The starting design was an antibody Fv set against a DUF1491 family protein from Hyphomicrobiales. Every structure and binding outcome described here was predicted by computation, and none was measured.

Target: MRLKSAIFVSALLRRAQVEGAYGVVVRRGSEEAGAIFVKASRLDGTAALYGPAPQSAFDEGAPGDRLFSVLVEPGRPEADADARIARELKFDPDIFVVEIEDRDGRHFLDLAKE

Starting design: VH: QVQLVQSGAEVKKPGSSVKVSCKASGGTILFFELSWVRQAPGQGLEWMGSIFPMQDTENYAQKFQGRVTITADESTSTAYMELSSLRSEDTAVYYCARMGIRNIRHWGQGTLVTVSS VL: DIQMTQSPSSVSASVGDRVTITCRASQGIENNLNWYQQKPGKAPKLLIYAADDLASGVPSRFSGSGSGTDFTLTISSLQPEDFATYYCQQAVSSITFGQGTKVEIK

Structure prediction before any mutation:
């Protein structure tokens, strides 16, 4: 059973803070089950975007884990991540949008196997 | 990279208002906080207020409360700062600035507003 | 309403000198302190965030230190392009800046 989205986001931001990164909830989504999108900004004008992994990736994770996939590769202009977020918001207004700022681009997520 | 491009210099009379624009080219203003900061000639930097369009929030420095209005037009990716009841001490360069979480990441080029009778 | 006090207000220095600028907050701000460089006619540029982290592209001769109320910006070996005005800024509540420190050619 997965954590509620709001609880997962709170834990993620706490972990980022402990590791010396900065995080903020840009947009709150549905607290129970809103899809979570994380923009990892590097403070140099680049950012990556991570979102829910495809359903096929869940067979590789432990039950209750949230896995993420790369939607916008690290090193791309921040505007690319923002444009993708805007499209996701148009499709589903219940998503969470989270930003983590870190000079090394750390995101603190578990990524799905490619 | 997102660039912040501001409207041109203005000369105003005391008691009037000024509205300065700040356009984000190459991106959107929806997902970040945007601040206005001014600098009088030979003086330091003074924060005036901010807007965060996605969060539908605005904050104003107490000194400017009641005289400044900050707005955003998401369709044109443009923010505006309007300062009313202008005085000669409002002569300054006005900057818009893209906020990071705990810092200012990018600054516009500045707009000189001169208030003289 | 956190006040930021910089010292000195100006420094006259030569290329190669070590320059130290201090910033004091009126109350504790942990490491929520940024430094900016501003050249005449230009917008400010971020140098240091979180008291001691260099912004992207900033030369290693710049360093920051401090926590709580007392903070320092150091330029280890001044270069010609470093003659500018430097500002500290707290990011805890309602952004406030120090009054600036001008670094001039001796």
């Amino acid at each position: 059973m997965r954590l509620k989205s709001a609880i997962f986001v709170s834990a993620l931001l706490r972990r980022a803070q402990v590791e010396g990164a900065y995080g903020v909830v840009v947009r709150r989504g549905s607290e129970e089950a809103g899809a979570i999108f994380v923009k990892a900004s590097r403070l140099d004008g680049t950012a990556a975007l991570y979102g829910p992994a495809p359903q096929s990736a869940f067979d590789e994770g432990a039950p209750g884990d949230r896995l993420f996939s790369v939607l916008v590769e690290p090193g791309r202009p921040e505007a690319d991540a923002d444009a993708r977020i805007a499209r996701e918001l148009k499709f589903d207004p219940d998503i969470f949008v989270v930003e983590i700022e870190d000079r090394d681009g750390r995101h603190f997520l578990d990524l799905a196997k490619e | 990279q997102v660039q912040l491009v501001q409207s041109g210099a203005e000369v105003k009379k005391p008691g009037s208002s000024v509205k300065v624009s700040c356009k984000a080219s190459g991106g959107t203003i929806l997902f970040f906080e945007l601040s206005w900061v001014r600098q009088a000639p030979g003086q330091g930097l003074e924060w005036m207020g901010s807007i965060f369009p996605m969060q539908d929030t605005e904050n104003y420095a107490q000194k400017f409360q009641g005289r400044v209005t900050i707005t955003a037009d998401e369709s044109t990716s443009t923010a505006y700062m309007e300062l009313s009841s202008l005085r000669s001490e409002d002569t300054a360069v006005y900057y818009c600035a893209r906020m990071g979480i705990r810092n200012i990441r990018h600054w516009g080029q500045g707009t000189l507003v001169t208030v003289s009778s | 309403d956190i006040q930021m006090t910089q010292s000195p207000s100006s420094v006259s220095a030569s290329v190669g000198d070590r320059v130290t600028i201090t910033c004091r907050a009126s109350q504790g701000i942990e490491n929520n302190l940024n430094w900016y460089q501003q050249k005449p006619g230009k917008a400010p540029k971020l140098l240091i965030y979180a008291a001691d982290d260099l912004a992207s592209g900033v030369p290693s001769r710049f360093s920051g230190s401090g926590s709580g109320t007392d903070f320092t910006l150091t330029i280890s070996s001044l270069q010609p392009e470093d003659f500018a005005t430097y500002y500290c800024q707290q990011a805890v509540s309602s952004i406030t800046f120090g009054q600036g420190t001008k670094v001039e050619i001796k």

Numbering runs sequentially along each chain rather than following an antibody scheme. Binder residues are marked heavy or light, and all others belong to the target.

The heavy chain made most of the contacts. In CDR-H1, heavy Phe31 lay against a target helix, while CDR-H2 met the strand from Val25 to Arg27. In CDR-H3, heavy Ile101 sat across Tyr22, Gly23 and Val24, and heavy Arg98 and Arg105 reached nearby glutamates. Light CDR-L2 and the adjoining framework touched Tyr22, Leu43, Asp44 and Arg103.

The first variant combined heavy M54F, R98W and I101H. Heavy Met54 had touched Val26 and Arg27, heavy Arg98 had paired with Glu78, and heavy Ile101 had added a backbone hydrogen bond with Glu101 to its strand contacts. This variant was predicted to bind far worse, and no reliable pose emerged. Three bulky rings may have crowded the interface, though none could be blamed individually.

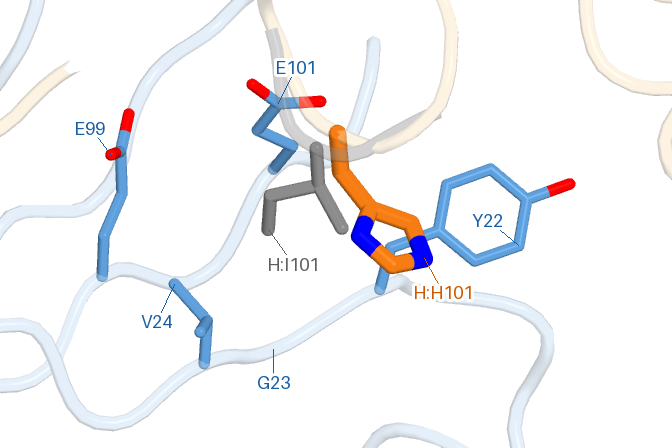
Heavy I101H, overlaid on the earlier pose near Tyr22, Val24 and Glu101, with the old side chain gray, the new one orange and target residues blue. These views use one predicted model apiece and draw its polar contacts as dashes; the text follows the consensus of the predictions, so the two can differ.

Heavy R102K replaced an arginine resting against Tyr22. The predicted outcome, compared with the running best, was a gain, and the mutation was kept. The lysine retained both the charge and the contact, so the contacts did not explain the improvement.

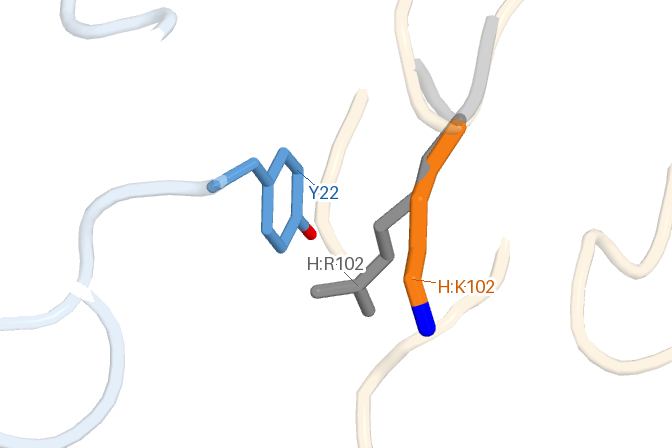
Heavy R102K beside Tyr22.

Heavy F31H came with light Y49D. The phenylalanine had touched Val26, Asp82, Ile85, Ala86 and Leu89, and the tyrosine had leaned on Leu43. With these in place, the binder was expected to bind far more loosely, and the model could not place it with confidence. Both mutations brought more polar groups to largely nonpolar surfaces, where shedding water may have gone unrewarded.

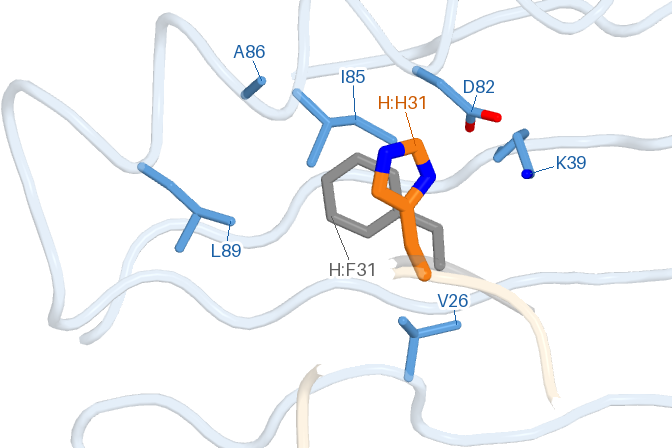
Heavy F31H, overlaid on the earlier pose near Val26, Asp82, Ile85 and Leu89.

Heavy F31L and F32L replaced that same helix-facing ring and its neighbor, which had no consistent contact. Carrying both, the binder formed a stronger predicted interaction and became the running best. Heavy Leu31 touched only Asp82 and Ile85, and heavy Leu32 grazed Asp82. Hydrogen bonds appeared from heavy Gln55 to the Val26 backbone and from heavy Asn103 to Glu101, so the smaller side chains may have let the other loops settle.

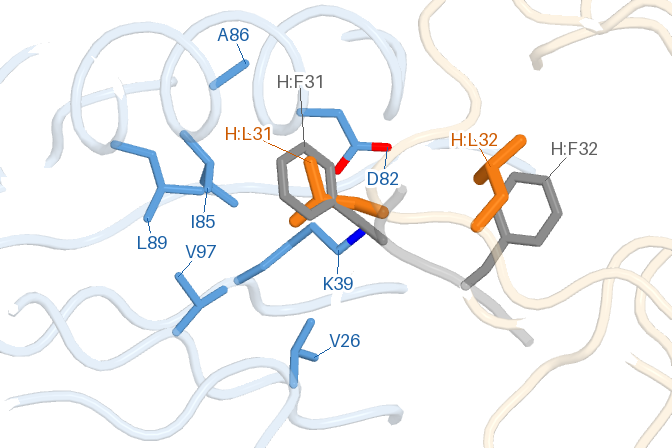
Heavy F31L and F32L near Val26, Asp82 and Ile85.

Heavy N103F and light S56L altered the asparagine bonded to Glu101 and a serine touching Asp44. The variant was predicted to bind about equally and was not kept. The new ring met Tyr22 and Leu43, the leucine stayed against Asp44, and light Ala50 left Tyr22. The added nonpolar contact perhaps only repaid what was lost.

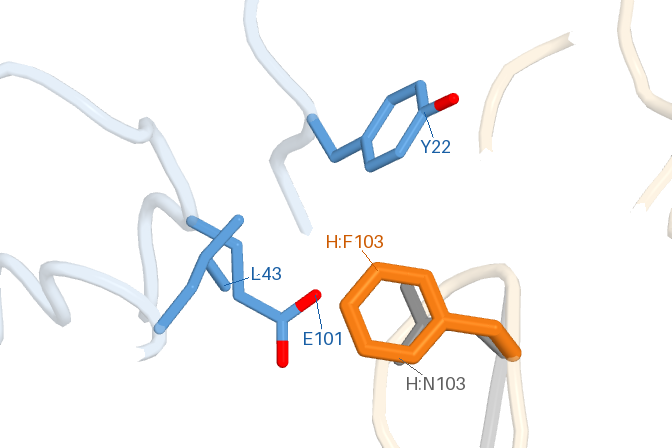
Heavy N103F with Tyr22, Leu43 and Glu101.

Heavy L32D and I101M changed the leucine grazing Asp82 and the isoleucine lying across the strand. The computed outcome was a large loss, with no dependable pose. The aspartate could have repelled Asp82, and flexible methionine may have fitted the strand less well than branched isoleucine.

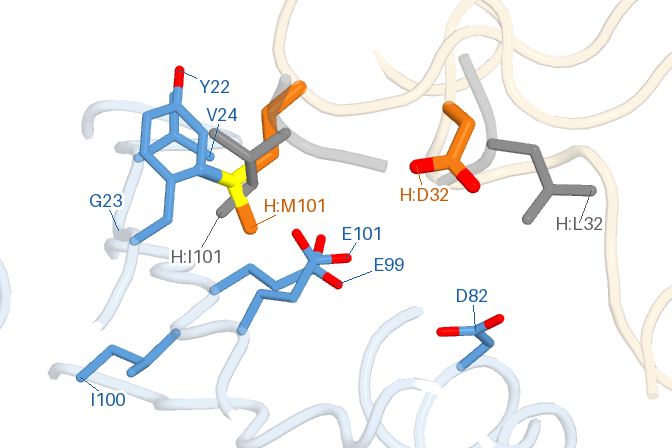
Heavy I101M and L32D with Tyr22, Val24, Asp82 and Glu101.

Heavy L30M and L31F were joined by light L54E. Heavy Leu30 had brushed Ala86 and Leu89, heavy Leu31 had met Asp82 and Ile85, and light Leu54 had skimmed Arg103. So mutated, the binder was expected to bind more loosely. The restored phenylalanine added Ala86 and the glutamate formed a salt bridge with Arg103, but the methionine lost steady contact. Those additions evidently did not cover the cost of the combined changes.

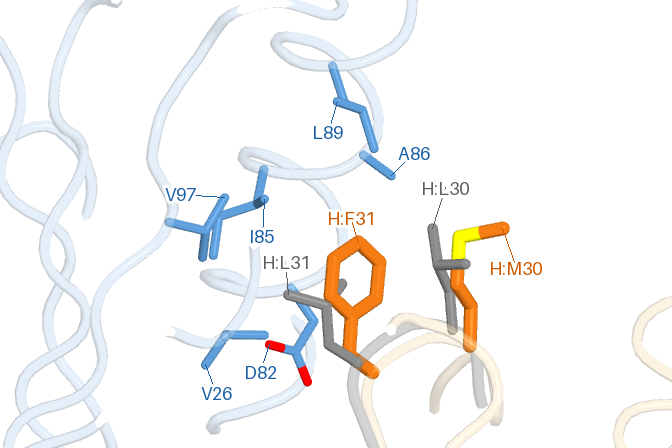
Heavy L31F and L30M near Asp82, Ile85, Ala86 and Leu89.

Heavy L32S, G100L and I101A replaced residues that had, respectively, grazed Asp82, grazed Glu101 and covered the strand from Tyr22 to Val24. Carrying them, the binder had a far weaker predicted interaction and no trustworthy pose. Alanine would cover little of the strand, and leucine may not have fitted where glycine had been.

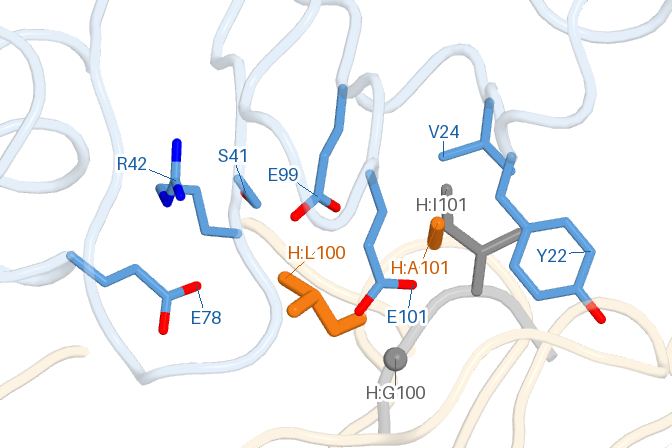
Heavy I101A and G100L near Tyr22, Val24, Glu99 and Glu101.

Heavy M54I accompanied light D53R. The methionine had touched Val26, Arg27 and Leu89, while the aspartate had by then lost its original pairing with Arg103. This variant was predicted to bind better, and both mutations went forward. The isoleucine kept the same partners, the arginine hydrogen-bonded to the Gly20 backbone, and heavy Leu30 settled onto Ala86. Either the stiffer nonpolar side chain or the arginine's long reach could have helped.

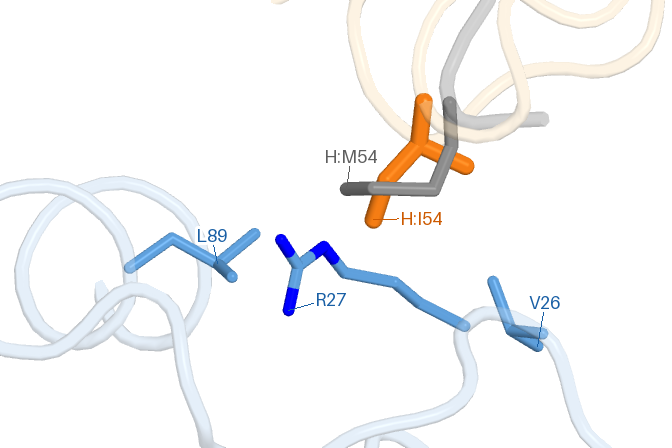
Heavy M54I with Val26, Arg27 and Leu89.

Heavy Q55A and light A55E changed the glutamine bonded to the Val26 backbone and an alanine with no regular partner. Against the running best, the predicted result was a large loss, and the pose became uncertain. An alanine side chain cannot hydrogen-bond, which offered one explanation, although the added charge may also have mattered.

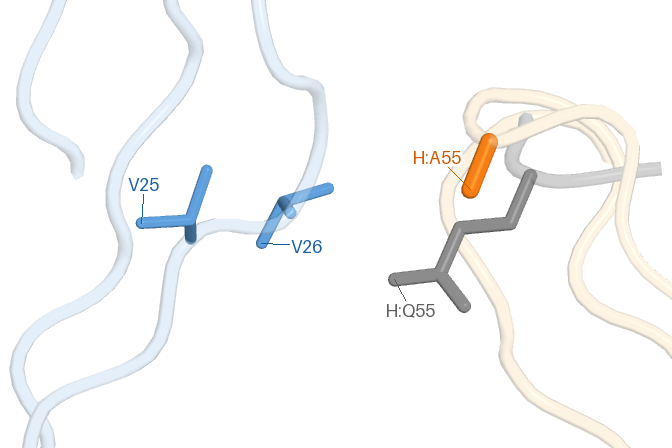
Heavy Q55A beside Val25 and Val26.

Heavy T28A and L31Y came with light R53K. The threonine had touched Asp82, the leucine Asp82 and Ile85, and the arginine the Gly20 backbone. With these substitutions, the binder was expected to bind far more loosely. The tyrosine additionally reached Val26 and Lys39 and hydrogen-bonded to Glu99. However, the alanine lost contact, the lysine touched Gly20 without a hydrogen bond, and heavy Arg105 ended up near the like-charged Lys39. Those costs plausibly outweighed the ring's new contacts.

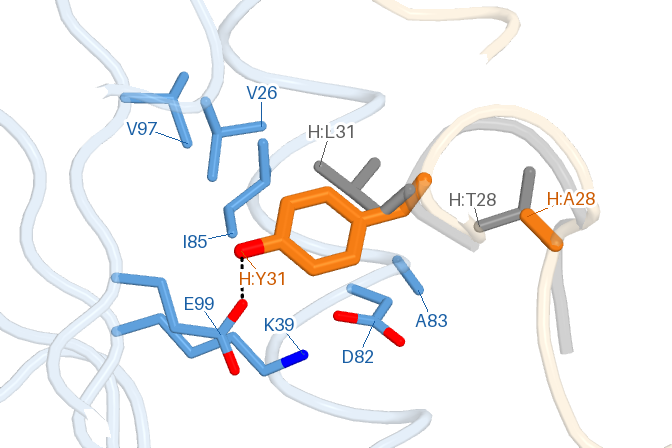
Heavy L31Y and T28A with Lys39, Asp82, Ile85 and Glu99.

Heavy T28V, heavy E33K and light N31D changed the threonine on Asp82 and two residues without steady partners. Carrying them, the binder formed a stronger predicted interaction, and all three were retained. The valine touched Ala83 as well as Asp82, while heavy Asn103 lost its bond to Glu101. Neither new charge made a lasting contact. Better nonpolar coverage of the helix was one possible reason, but longer-range electrostatics could have contributed.

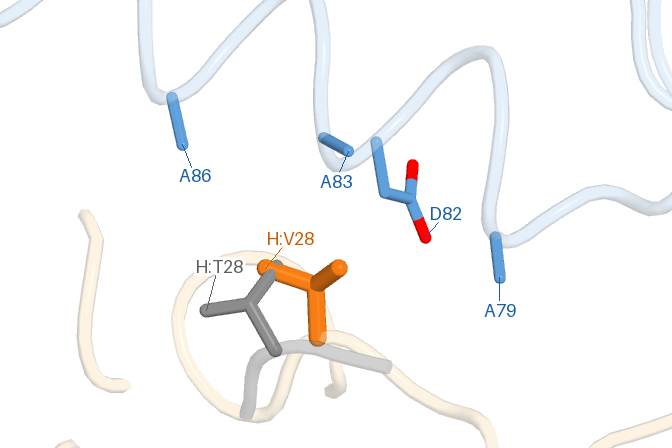
Heavy T28V near Ala79, Asp82, Ala83 and Ala86.

Heavy Q55A returned alongside heavy G100Q, replacing the glutamine bonded to Val26 and the glycine skimming Glu101. The variant was predicted to bind far worse. Both new residues made only glancing contact. Although heavy Ile54 gained a backbone hydrogen bond to Arg27, heavy Ile101 lost Gly23 and its bond to Glu101, and heavy Lys102 left Tyr22. Replacing glycine may have displaced CDR-H3, on top of the lost glutamine bond.

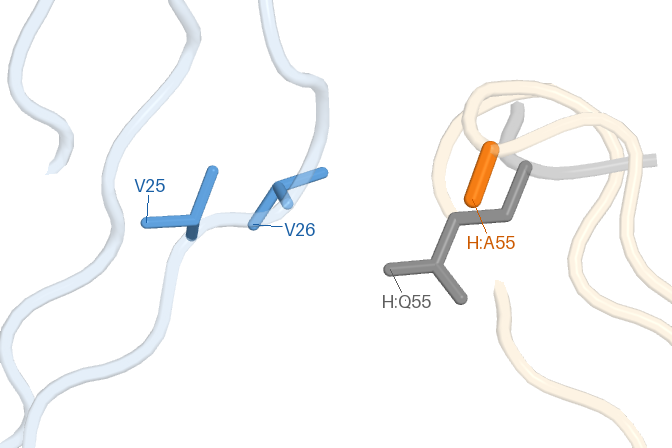
Heavy Q55A next to Val25 and Val26.

Heavy L31M and F52Y altered the leucine on Asp82 and Ile85 and the phenylalanine on Val26. The predicted outcome was a wash, leaving the running best unchanged. Methionine kept the leucine's partners, while tyrosine only brushed Val26. Both conservative swaps appeared to be tolerated.

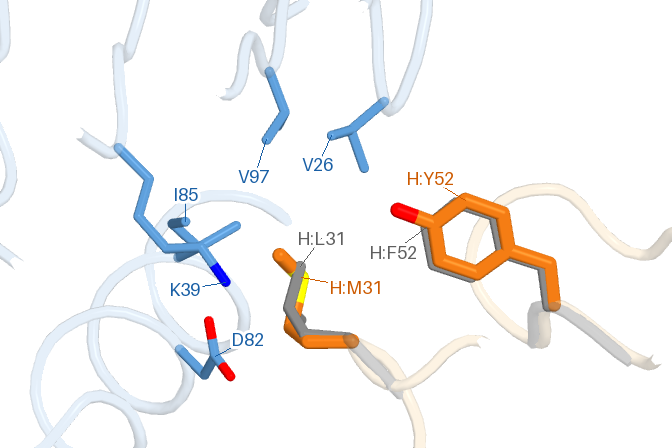
Heavy L31M and F52Y near Val26, Asp82 and Ile85.

Heavy R105I and light Y49N replaced an arginine salt-bridged to Glu78, Glu99 and Glu101 and the tyrosine on Leu43. With both in place, the binder was expected to bind much as before, and neither was kept. The isoleucine found no steady partner, and the asparagine merely grazed Tyr22. The salt bridges may have been worth little once the cost of stripping water from the charges was paid.

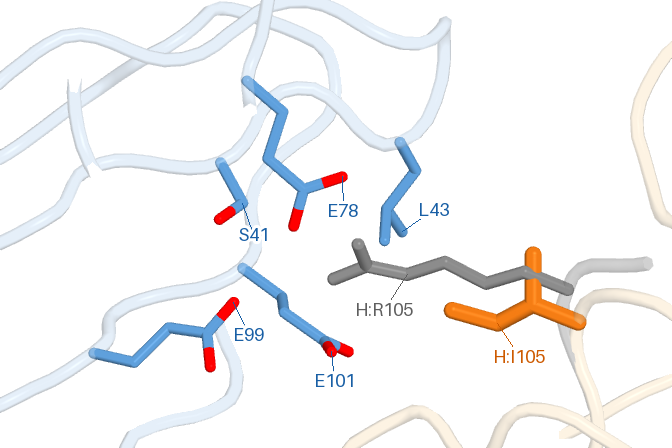
Heavy R105I near Glu78, Glu99 and Glu101.

The best design overall carried heavy T28V, F31L, F32L, E33K, M54I and R102K, with light N31D and D53R. It was predicted to bind far better than the start, through a confidently modelled interface.

Final design: VH: QVQLVQSGAEVKKPGSSVKVSCKASGGVILLLKLSWVRQAPGQGLEWMGSIFPIQDTENYAQKFQGRVTITADESTSTAYMELSSLRSEDTAVYYCARMGIKNIRHWGQGTLVTVSS VL: DIQMTQSPSSVSASVGDRVTITCRASQGIEDNLNWYQQKPGKAPKLLIYAADRLASGVPSRFSGSGSGTDFTLTISSLQPEDFATYYCQQAVSSITFGQGTKVEIK

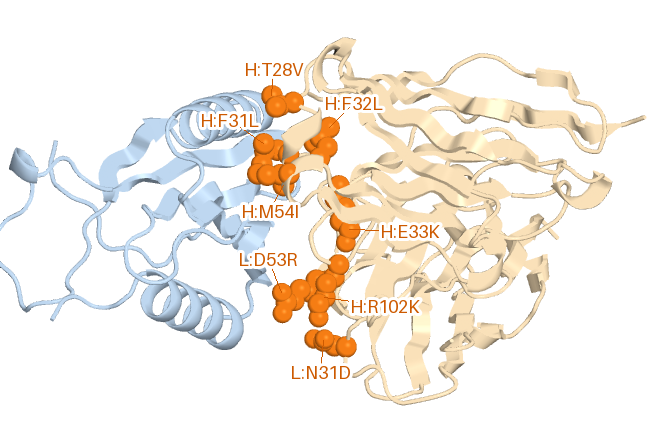
The final complex, with the target pale blue, the binder pale orange and side chains that differ from the start as orange spheres.

For this target, the predictions favor moderately sized nonpolar side chains along the helix: valine at heavy 28, leucine at heavy 30 and 32, and leucine or methionine at heavy 31. On the strands, they favor isoleucine at heavy 54 and 101, glycine at heavy 100 and lysine at heavy 102 against Tyr22. They also favor side chains that hydrogen-bond to the target backbone, with heavy Gln55 reaching Val26 and light Arg53 reaching Gly20. Heavy Arg98 stayed paired with Glu78, whereas the salt bridges of heavy Arg105 appeared dispensable.

The predictions argue against rings at heavy 31, aspartate at heavy 32 or light 49, and replacing heavy Gln55, Gly100 or Ile101. Because only heavy R102K was tested alone, most of these preferences remain inferences from combined mutations.